Interviewer: What surface does the binder cover on this target, a DUF7710 domain-containing protein from a Burkholderiales bacterium? Here are the sequences.

Target: MNQTVWIFNGAGSRFPGGVFSSLEAAEDWVSTNKLSSVLTEYPVDIGVLDWASNNGYFTPKSSAQLTPSFIAGFTCASQSHFHFEEGVRA

Starting binder, a 94-residue minibinder: GPSPKLTEEEIRALIKLFKNVYEAYRLSPARRIYEALKQGRIDDVELLLGNAEEMLRFLERKLKNAKGKERERIEKAIEILKEIIKMLEKKIAQ

Folding the sequences together gives this model.
């Protein structure tokens, strides 16, 4: 599998709060700042829908699931992720 | 063609259902979706359906080796996801 990064999305935030090359770095930052919500592992240089399809986690059923809106917004439970409450894994 | 539009009552119902999925079994997409719905940032019925279907498939894979409380939590989340999927499929069929 290719290189990955960890992306933090805060509770209620539209945009990521940070991008990290390792889980350890991301978790230290989350812990230090007592942050809540989720860290998610993302593959580098491949979109989430493409990644999910290539790995057999999701297959678009029609062209309605290949629109720009769908492609841009797709998120995947099969990505590794960890939840935090006030800096602590929950 | 363009996706059907969700009513305010449908959005409120979906927020509750996706929050209930997250409370039953912690899945990142469930949390992201109900937060986005609350903020008016998502209204694509096909996207909601696709995310719900992927979450369902993920949980079905986890269920194969799940036991005890872990299994019960997964089964509850699956039930709720099936309800979400049924609701969204009905909306698309309109």
């Amino acid at each position: 599998m290719n290189q990955t990064v960890w992306i933090f999305n805060g509770a209620g935030s539209r945009f990521p709060g940070g991008v990290f090359s390792s889980l350890e770095a991301a978790e230290d930052w989350v812990s230090t700042n007592k942050l809540s919500s989720v860290l998610t592992e993302y593959p580098v240089d491949i979109g989430v829908l493409d990644w999910a399809s290539n790995n057999g986690y999701f297959t678009p059923k029609s062209s309605a699931q290949l629109t720009p809106s769908f492609i841009a917004g797709f998120t995947c439970a099969s990505q590794s992720h960890f939840h935090f409450e006030e800096g602590v894994r929950a | 063609g363009p996706s059907p539009k969700l009513t305010e009552e449908e959005i409120r119902a979906l927020i509750k259902l996706f929050k209930n999925v997250y409370e039953a079994y912690r899945l990142s997409p469930a949390r992201r979706i109900y937060e986005a719905l609350k903020q008016g940032r998502i209204d694509d019925v096909e996207l909601l359906l696709g995310n719900a279907e992927e979450m369902l498939r993920f949980l079905e894979r986890k269920l194969k080796n799940a036991k005890g409380k872990e299994r019960e939590r997964i089964e509850k989340a699956i039930e709720i996801l099936k309800e979400i999927i049924k609701m969204l499929e009905k909306k698309i069929a309109q």

Designer: It covers several strands, a short helix and neighbouring loops, mainly using its own second and third helices. The structures are models, and every binding outcome is computed from them rather than measured.

Interviewer: In round one, does Arg26→Lys loosen the binder's hold?

Designer: No, the predicted hold is about the same. Either side chain at this loop position rests against the target's His83 and Ala90, so the two long, positive residues seem interchangeable. The starting design remains the current lead.

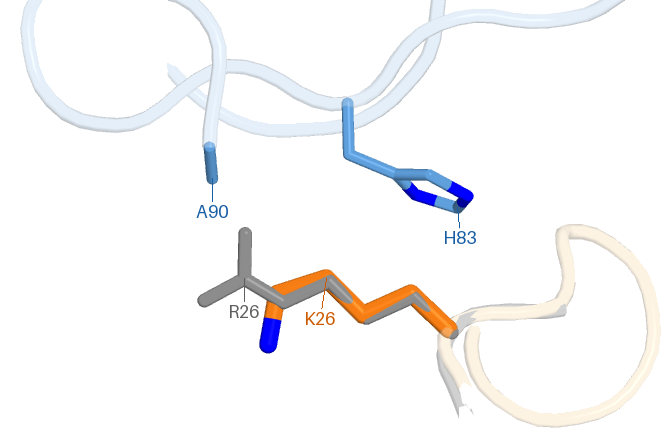
Arg26→Lys beside target His83 and Ala90, with the old side chain gray, the new one orange and target residues blue. Here and below, any dashes link polar atoms that lie close in one sampled model; the text goes by what most predictions agree on, which may be fewer bonds.

Interviewer: Does Ser28→Asn + Arg31→Tyr + Arg32→Asp + Leu47→His help or hurt?

Designer: It hurts predicted binding and is dropped. In helix 2, Asn28 adds a hydrogen bond to target Thr40, and Tyr31 gains packing but gives up a salt bridge to target Glu85. Short, negative Asp32 loses arginine's hydrogen bonds to target Thr40, Tyr42 and Thr75. In helix 3, His47 loses contact with target Phe74. The losses plausibly outweigh the gains, though no edit is isolated.

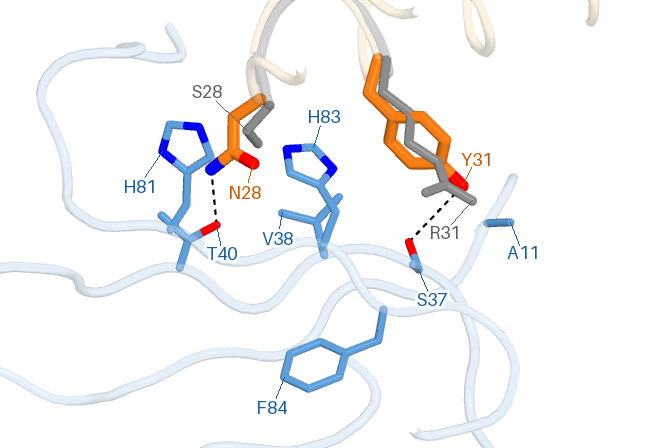
Arg31→Tyr and Ser28→Asn near target Ala11, Ser37, Val38, Thr40 and His81.

Interviewer: Comment on whether Arg26→Phe + Glu54→Tyr favours or disfavours binding.

Designer: It strongly disfavours modelled binding, and no reliable placement emerges. In the current lead, Glu54 on helix 3 hydrogen-bonds to the backbone of target Ala77 and Ser78, and to the Ser78 side chain. A bulky tyrosine probably cannot reproduce that, although Phe26 may also contribute. Neither is kept.

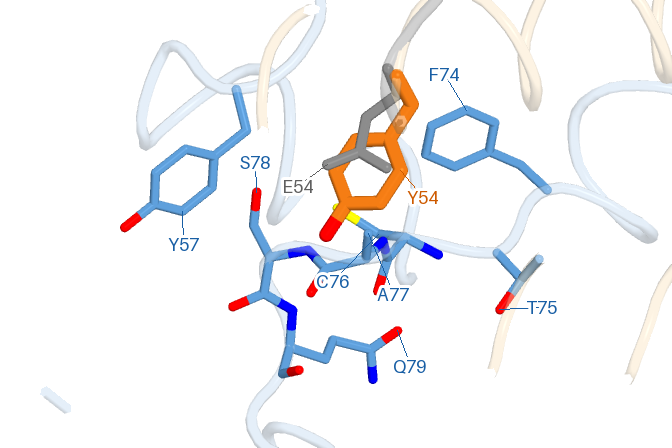
Glu54→Tyr, overlaid on the earlier pose, near target Phe74, Cys76, Ala77 and Ser78.

Interviewer: Would Leu27→Lys + Met55→Leu help or hurt the interaction?

Designer: Hurt, by the prediction, so both are discarded. Loop residue 27 goes from grazing the target to making no consistent contact, while helix 3 residue 55 still just brushes target Ala77. Binder residues 26, 28 and 29 lose some packing as 31 and 32 gain contacts, which suggests an indirect shift in how the binder sits.

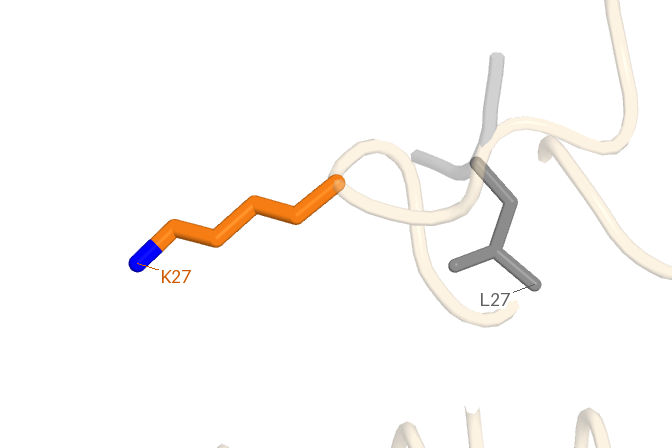
Leu27→Lys, with the old binder overlaid on the new pose and no target residue near enough to draw.

Interviewer: Say whether Pro29→Met + Arg32→His + Glu54→Tyr + Phe58→Asn hurts or helps.

Designer: It hurts badly in the prediction, leaving no trustworthy arrangement, and is set aside. Besides Arg32 and Glu54, it replaces Pro29, which sits against target Thr75, Cys76 and Ala77, and the binder's Phe58, which covers target Ala77 and Ser78. All four touch the same loop, so the blame cannot be divided.

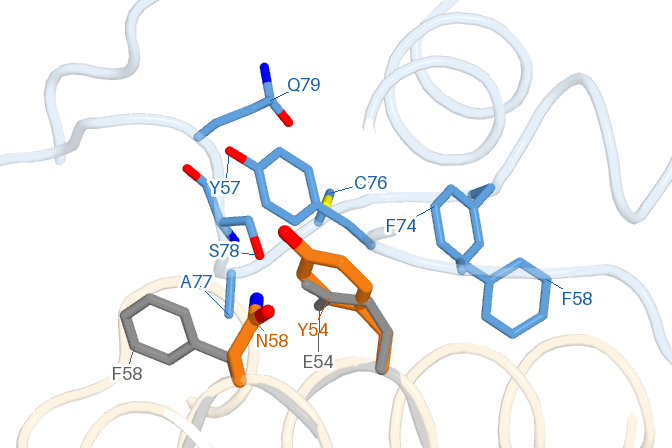
Glu54→Tyr and Phe58→Asn, overlaid on the earlier pose, near target Tyr57, Phe58, Ala77 and Ser78.

Interviewer: Would Asn51→Ile make the binder better?

Designer: Probably, yes: predicted binding improves. Asn51 in helix 3 hydrogen-bonds to the backbone of target Thr75, whereas isoleucine packs against Phe74 and Thr75. Binder Arg32 also gains a hydrogen bond to target Asn9. Beside an aromatic ring, burying a nonpolar side chain is likely worth more than a polar bond that competes with water. This becomes the current lead.

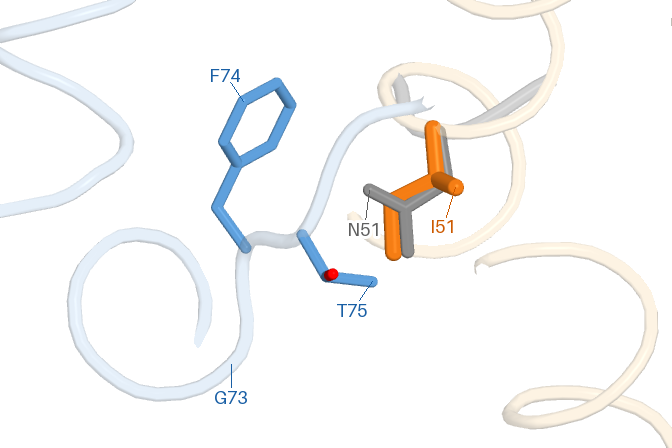
Asn51→Ile beside target Gly73, Phe74 and Thr75.

Interviewer: Does Ser28→Tyr + Pro29→Arg + Arg31→Leu + Leu47→Asn weaken the hold?

Designer: Yes, the predicted hold falls sharply, with no dependable pose, so the current lead stands. Large side chains replace compact ones at 28 and 29, and Leu31 cannot form a salt bridge. Polar asparagine replaces the leucine lying against target Phe70, Gly73 and Phe74. Crowding and lost hydrophobic contact are both plausible causes.

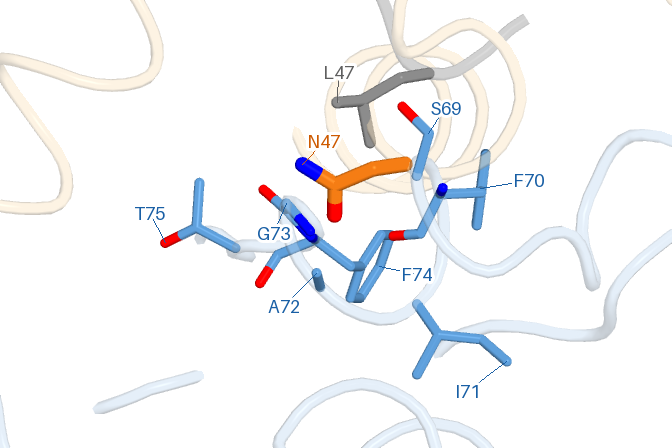
Leu47→Asn, overlaid on the earlier pose, near target Phe70, Gly73 and Phe74.

Interviewer: Does Tyr22→Asn + Asp44→Tyr + Glu54→Ile + Arg61→Val help or hurt?

Designer: It hurts greatly in the model, which finds no convincing fit, and is rejected. The original residues all make hydrogen bonds: Tyr22 in helix 1 to target His83, Asp44 in a loop to Ser69, and Glu54 and Arg61 in helix 3 to Ser78. Isoleucine and valine side chains cannot supply such bonds.

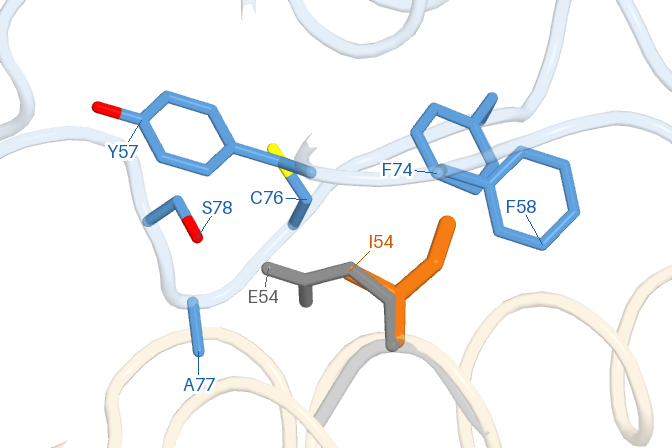
Glu54→Ile, overlaid on the earlier pose, near target Phe58, Phe74, Ala77 and Ser78.

Interviewer: Comment on whether Leu27→Met + Glu35→Tyr + Arg41→Leu + Arg61→His favours binding.

Designer: Predicted binding barely moves, and the current lead stays. Met27 settles against target Ala77, Tyr35 in helix 2 covers Ala11 and Gly12, and Leu41 in a loop removes a positive charge beside the target's Arg14. However, His61 loses arginine's contacts with target Tyr57 and Ser78. Gains and losses may cancel.

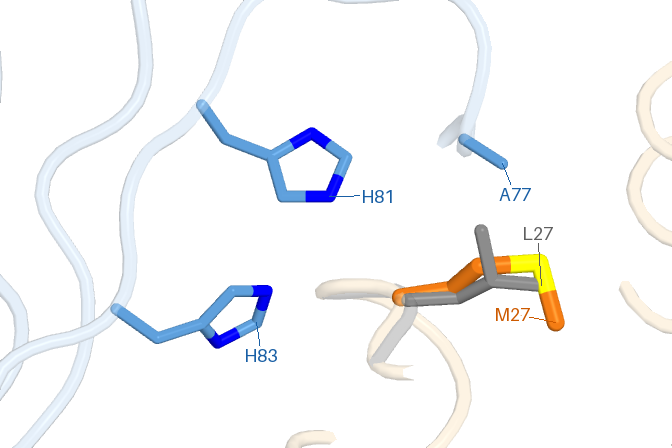
Leu27→Met near target Ala77, His81 and His83.

Interviewer: Would Phe58→His on the binder help or hurt?

Designer: Neither, really, as predicted, so it is not adopted. Histidine keeps the packing against target Ala77 and hydrogen-bonds to Ser78 where phenylalanine packs. Apparently either ring serves.

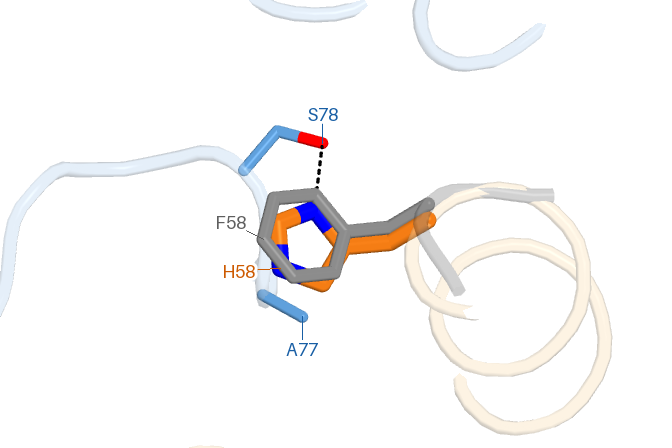
Binder Phe58→His beside target Ala77 and Ser78.

Interviewer: Say whether Arg26→Lys hurts or helps with Ile51 present.

Designer: Neither, in the model. Lysine still lies against target His83, and losing a backbone hydrogen bond there has no evident cost. Arginine stays.

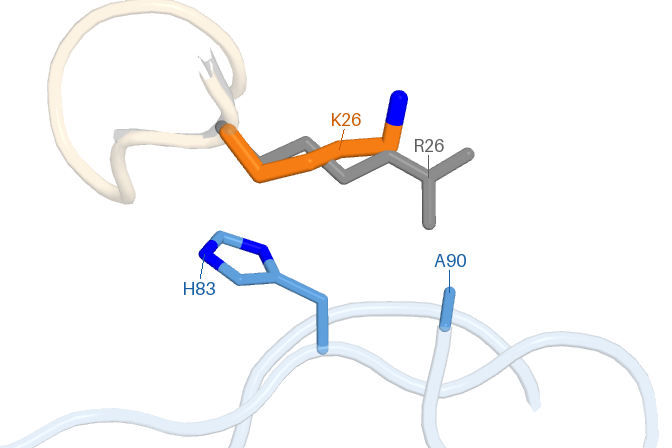
Arg26→Lys near target His83 and Ala90.

Interviewer: Would Ser28→Glu + Asp44→Asn make the binder better?

Designer: Probably not; predicted binding is far worse, no credible pose appears, and the pair is dropped. Ser28 nestles against target His81, where a longer, charged glutamate may be hard to bury. Asn44 could in principle still hydrogen-bond to target Ser69, so I suspect position 28 more, without proof.

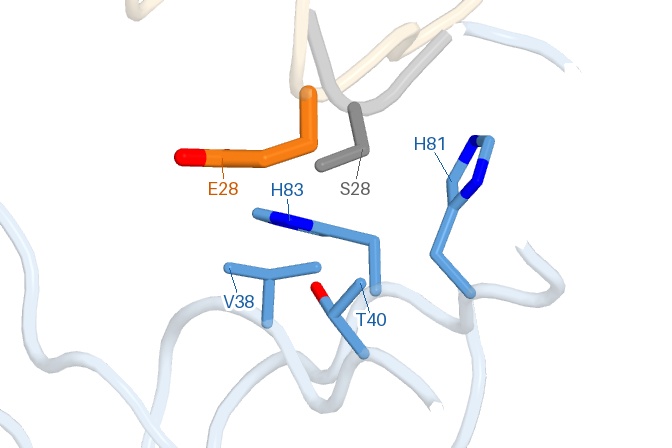
Ser28→Glu, overlaid on the earlier pose, near target Val38, Thr40, His81 and His83.

Interviewer: Does Phe18→His + Ser28→Ala reduce the hold?

Designer: No, the predicted hold becomes firmer, and this is now the current lead. Ala28 keeps the packing and backbone hydrogen bond with target His81 and adds contact with Val38, suggesting a site suited to a small nonpolar group. Binder Arg32 loses its bonds to target Asn9 and Tyr42. Residue 18 in helix 1 makes no lasting target contact either way, but an indirect contribution remains possible.

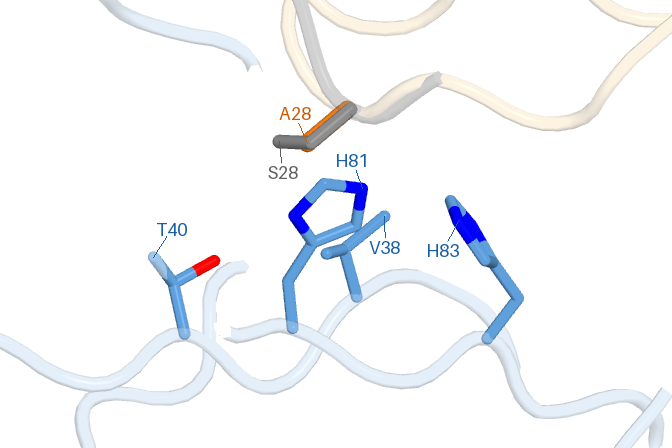
Ser28→Ala among target Val38, Thr40, His81 and His83.

Interviewer: Does Arg26→Lys + Phe58→His help or hurt?

Designer: Neither; computed binding is about level, as with each separately. Lys26 retains its contacts with target His83 and also touches Ala90, while His58 again trades packing on target Ser78 for a hydrogen bond. The current lead is unchanged.

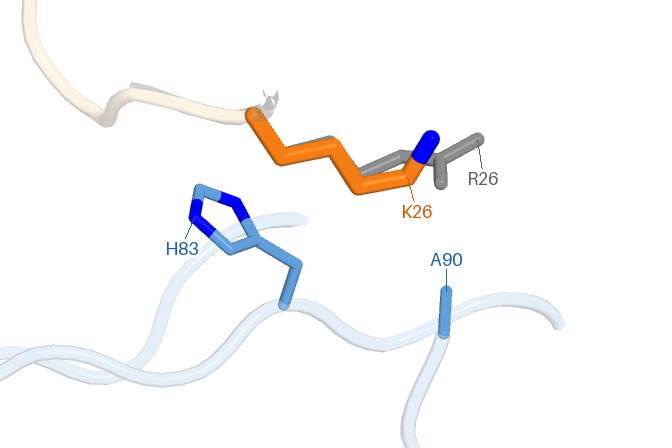
Arg26→Lys alongside target His83 and Ala90.

Interviewer: Comment on whether Arg26→Lys + Ala28→Val + Glu35→Ile + Gln39→Ser favours binding.

Designer: It favours predicted binding, and all four enter the current lead. Lys26 keeps its contacts, and Val28 packs against target Val38 and His81, though without the backbone hydrogen bond. Ile35 and Ser39 in helix 2 give up hydrogen bonds to the backbone of target Gly12, and binder Arg31 loses its salt bridge. Valine may fill its site better, but the contacts alone do not explain the gain.

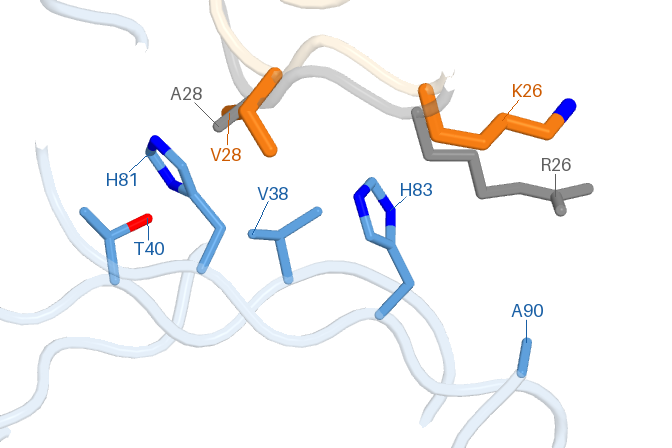
Ala28→Val and Arg26→Lys near target Val38, His81, His83 and Ala90.

Interviewer: Would Val28→Leu + Arg41→Tyr help or hurt?

Designer: Hurt, according to the model, so neither is retained. Leu28 reaches target Thr40 as well as Val38 and His81, while Tyr41 lies against target Arg14, as arginine does. More contact need not mean a better fit: leucine may be too large, though tyrosine could be responsible.

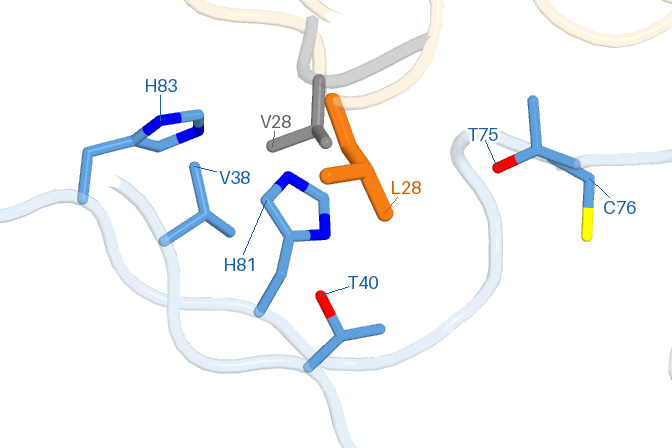
Val28→Leu among target Val38, Thr40, His81 and His83.

Interviewer: Which design is best overall?

Designer: The one carrying Phe18→His + Arg26→Lys + Ser28→Val + Glu35→Ile + Gln39→Ser + Asn51→Ile. It is predicted to bind far better than the start, with a confidently modelled interface.

Its sequence is: GPSPKLTEEEIRALIKLHKNVYEAYKLVPARRIYIALKSGRIDDVELLLGIAEEMLRFLERKLKNAKGKERERIEKAIEILKEIIKMLEKKIAQ

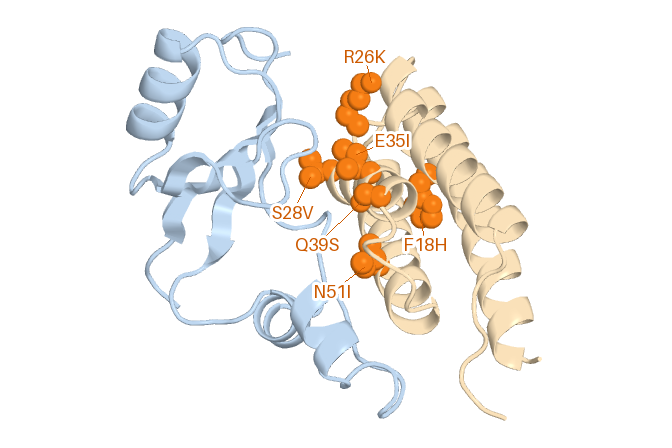
The whole final complex, with the target pale blue, the binder pale orange and side chains that differ from the start as orange spheres.

Interviewer: What does this target want from a binder?

Designer: The predictions favour hydrophobic side chains around the target's Phe70 and Phe74, namely binder Leu47 and Ile51, with Ile51 the only improvement isolated. At binder position 28 they favour something small and nonpolar, alanine or valine, against target Val38 and His81.

They also favour keeping Pro29 against the target loop from Thr75 to Ala77, Arg32 bonding to target Thr40, Tyr42 and Thr75, and Glu54 bonding to target Ala77 and Ser78. Binder Tyr22 and Asp44 supply outlying hydrogen bonds. Position 26 accepts arginine or lysine, position 58 accepts phenylalanine or histidine, and the bonds to target Gly12 appear dispensable.

Avoid large or charged residues at 28, polar ones at 47, and replacing Arg32 or Glu54. Each accompanies weaker predicted binding, although always alongside other edits.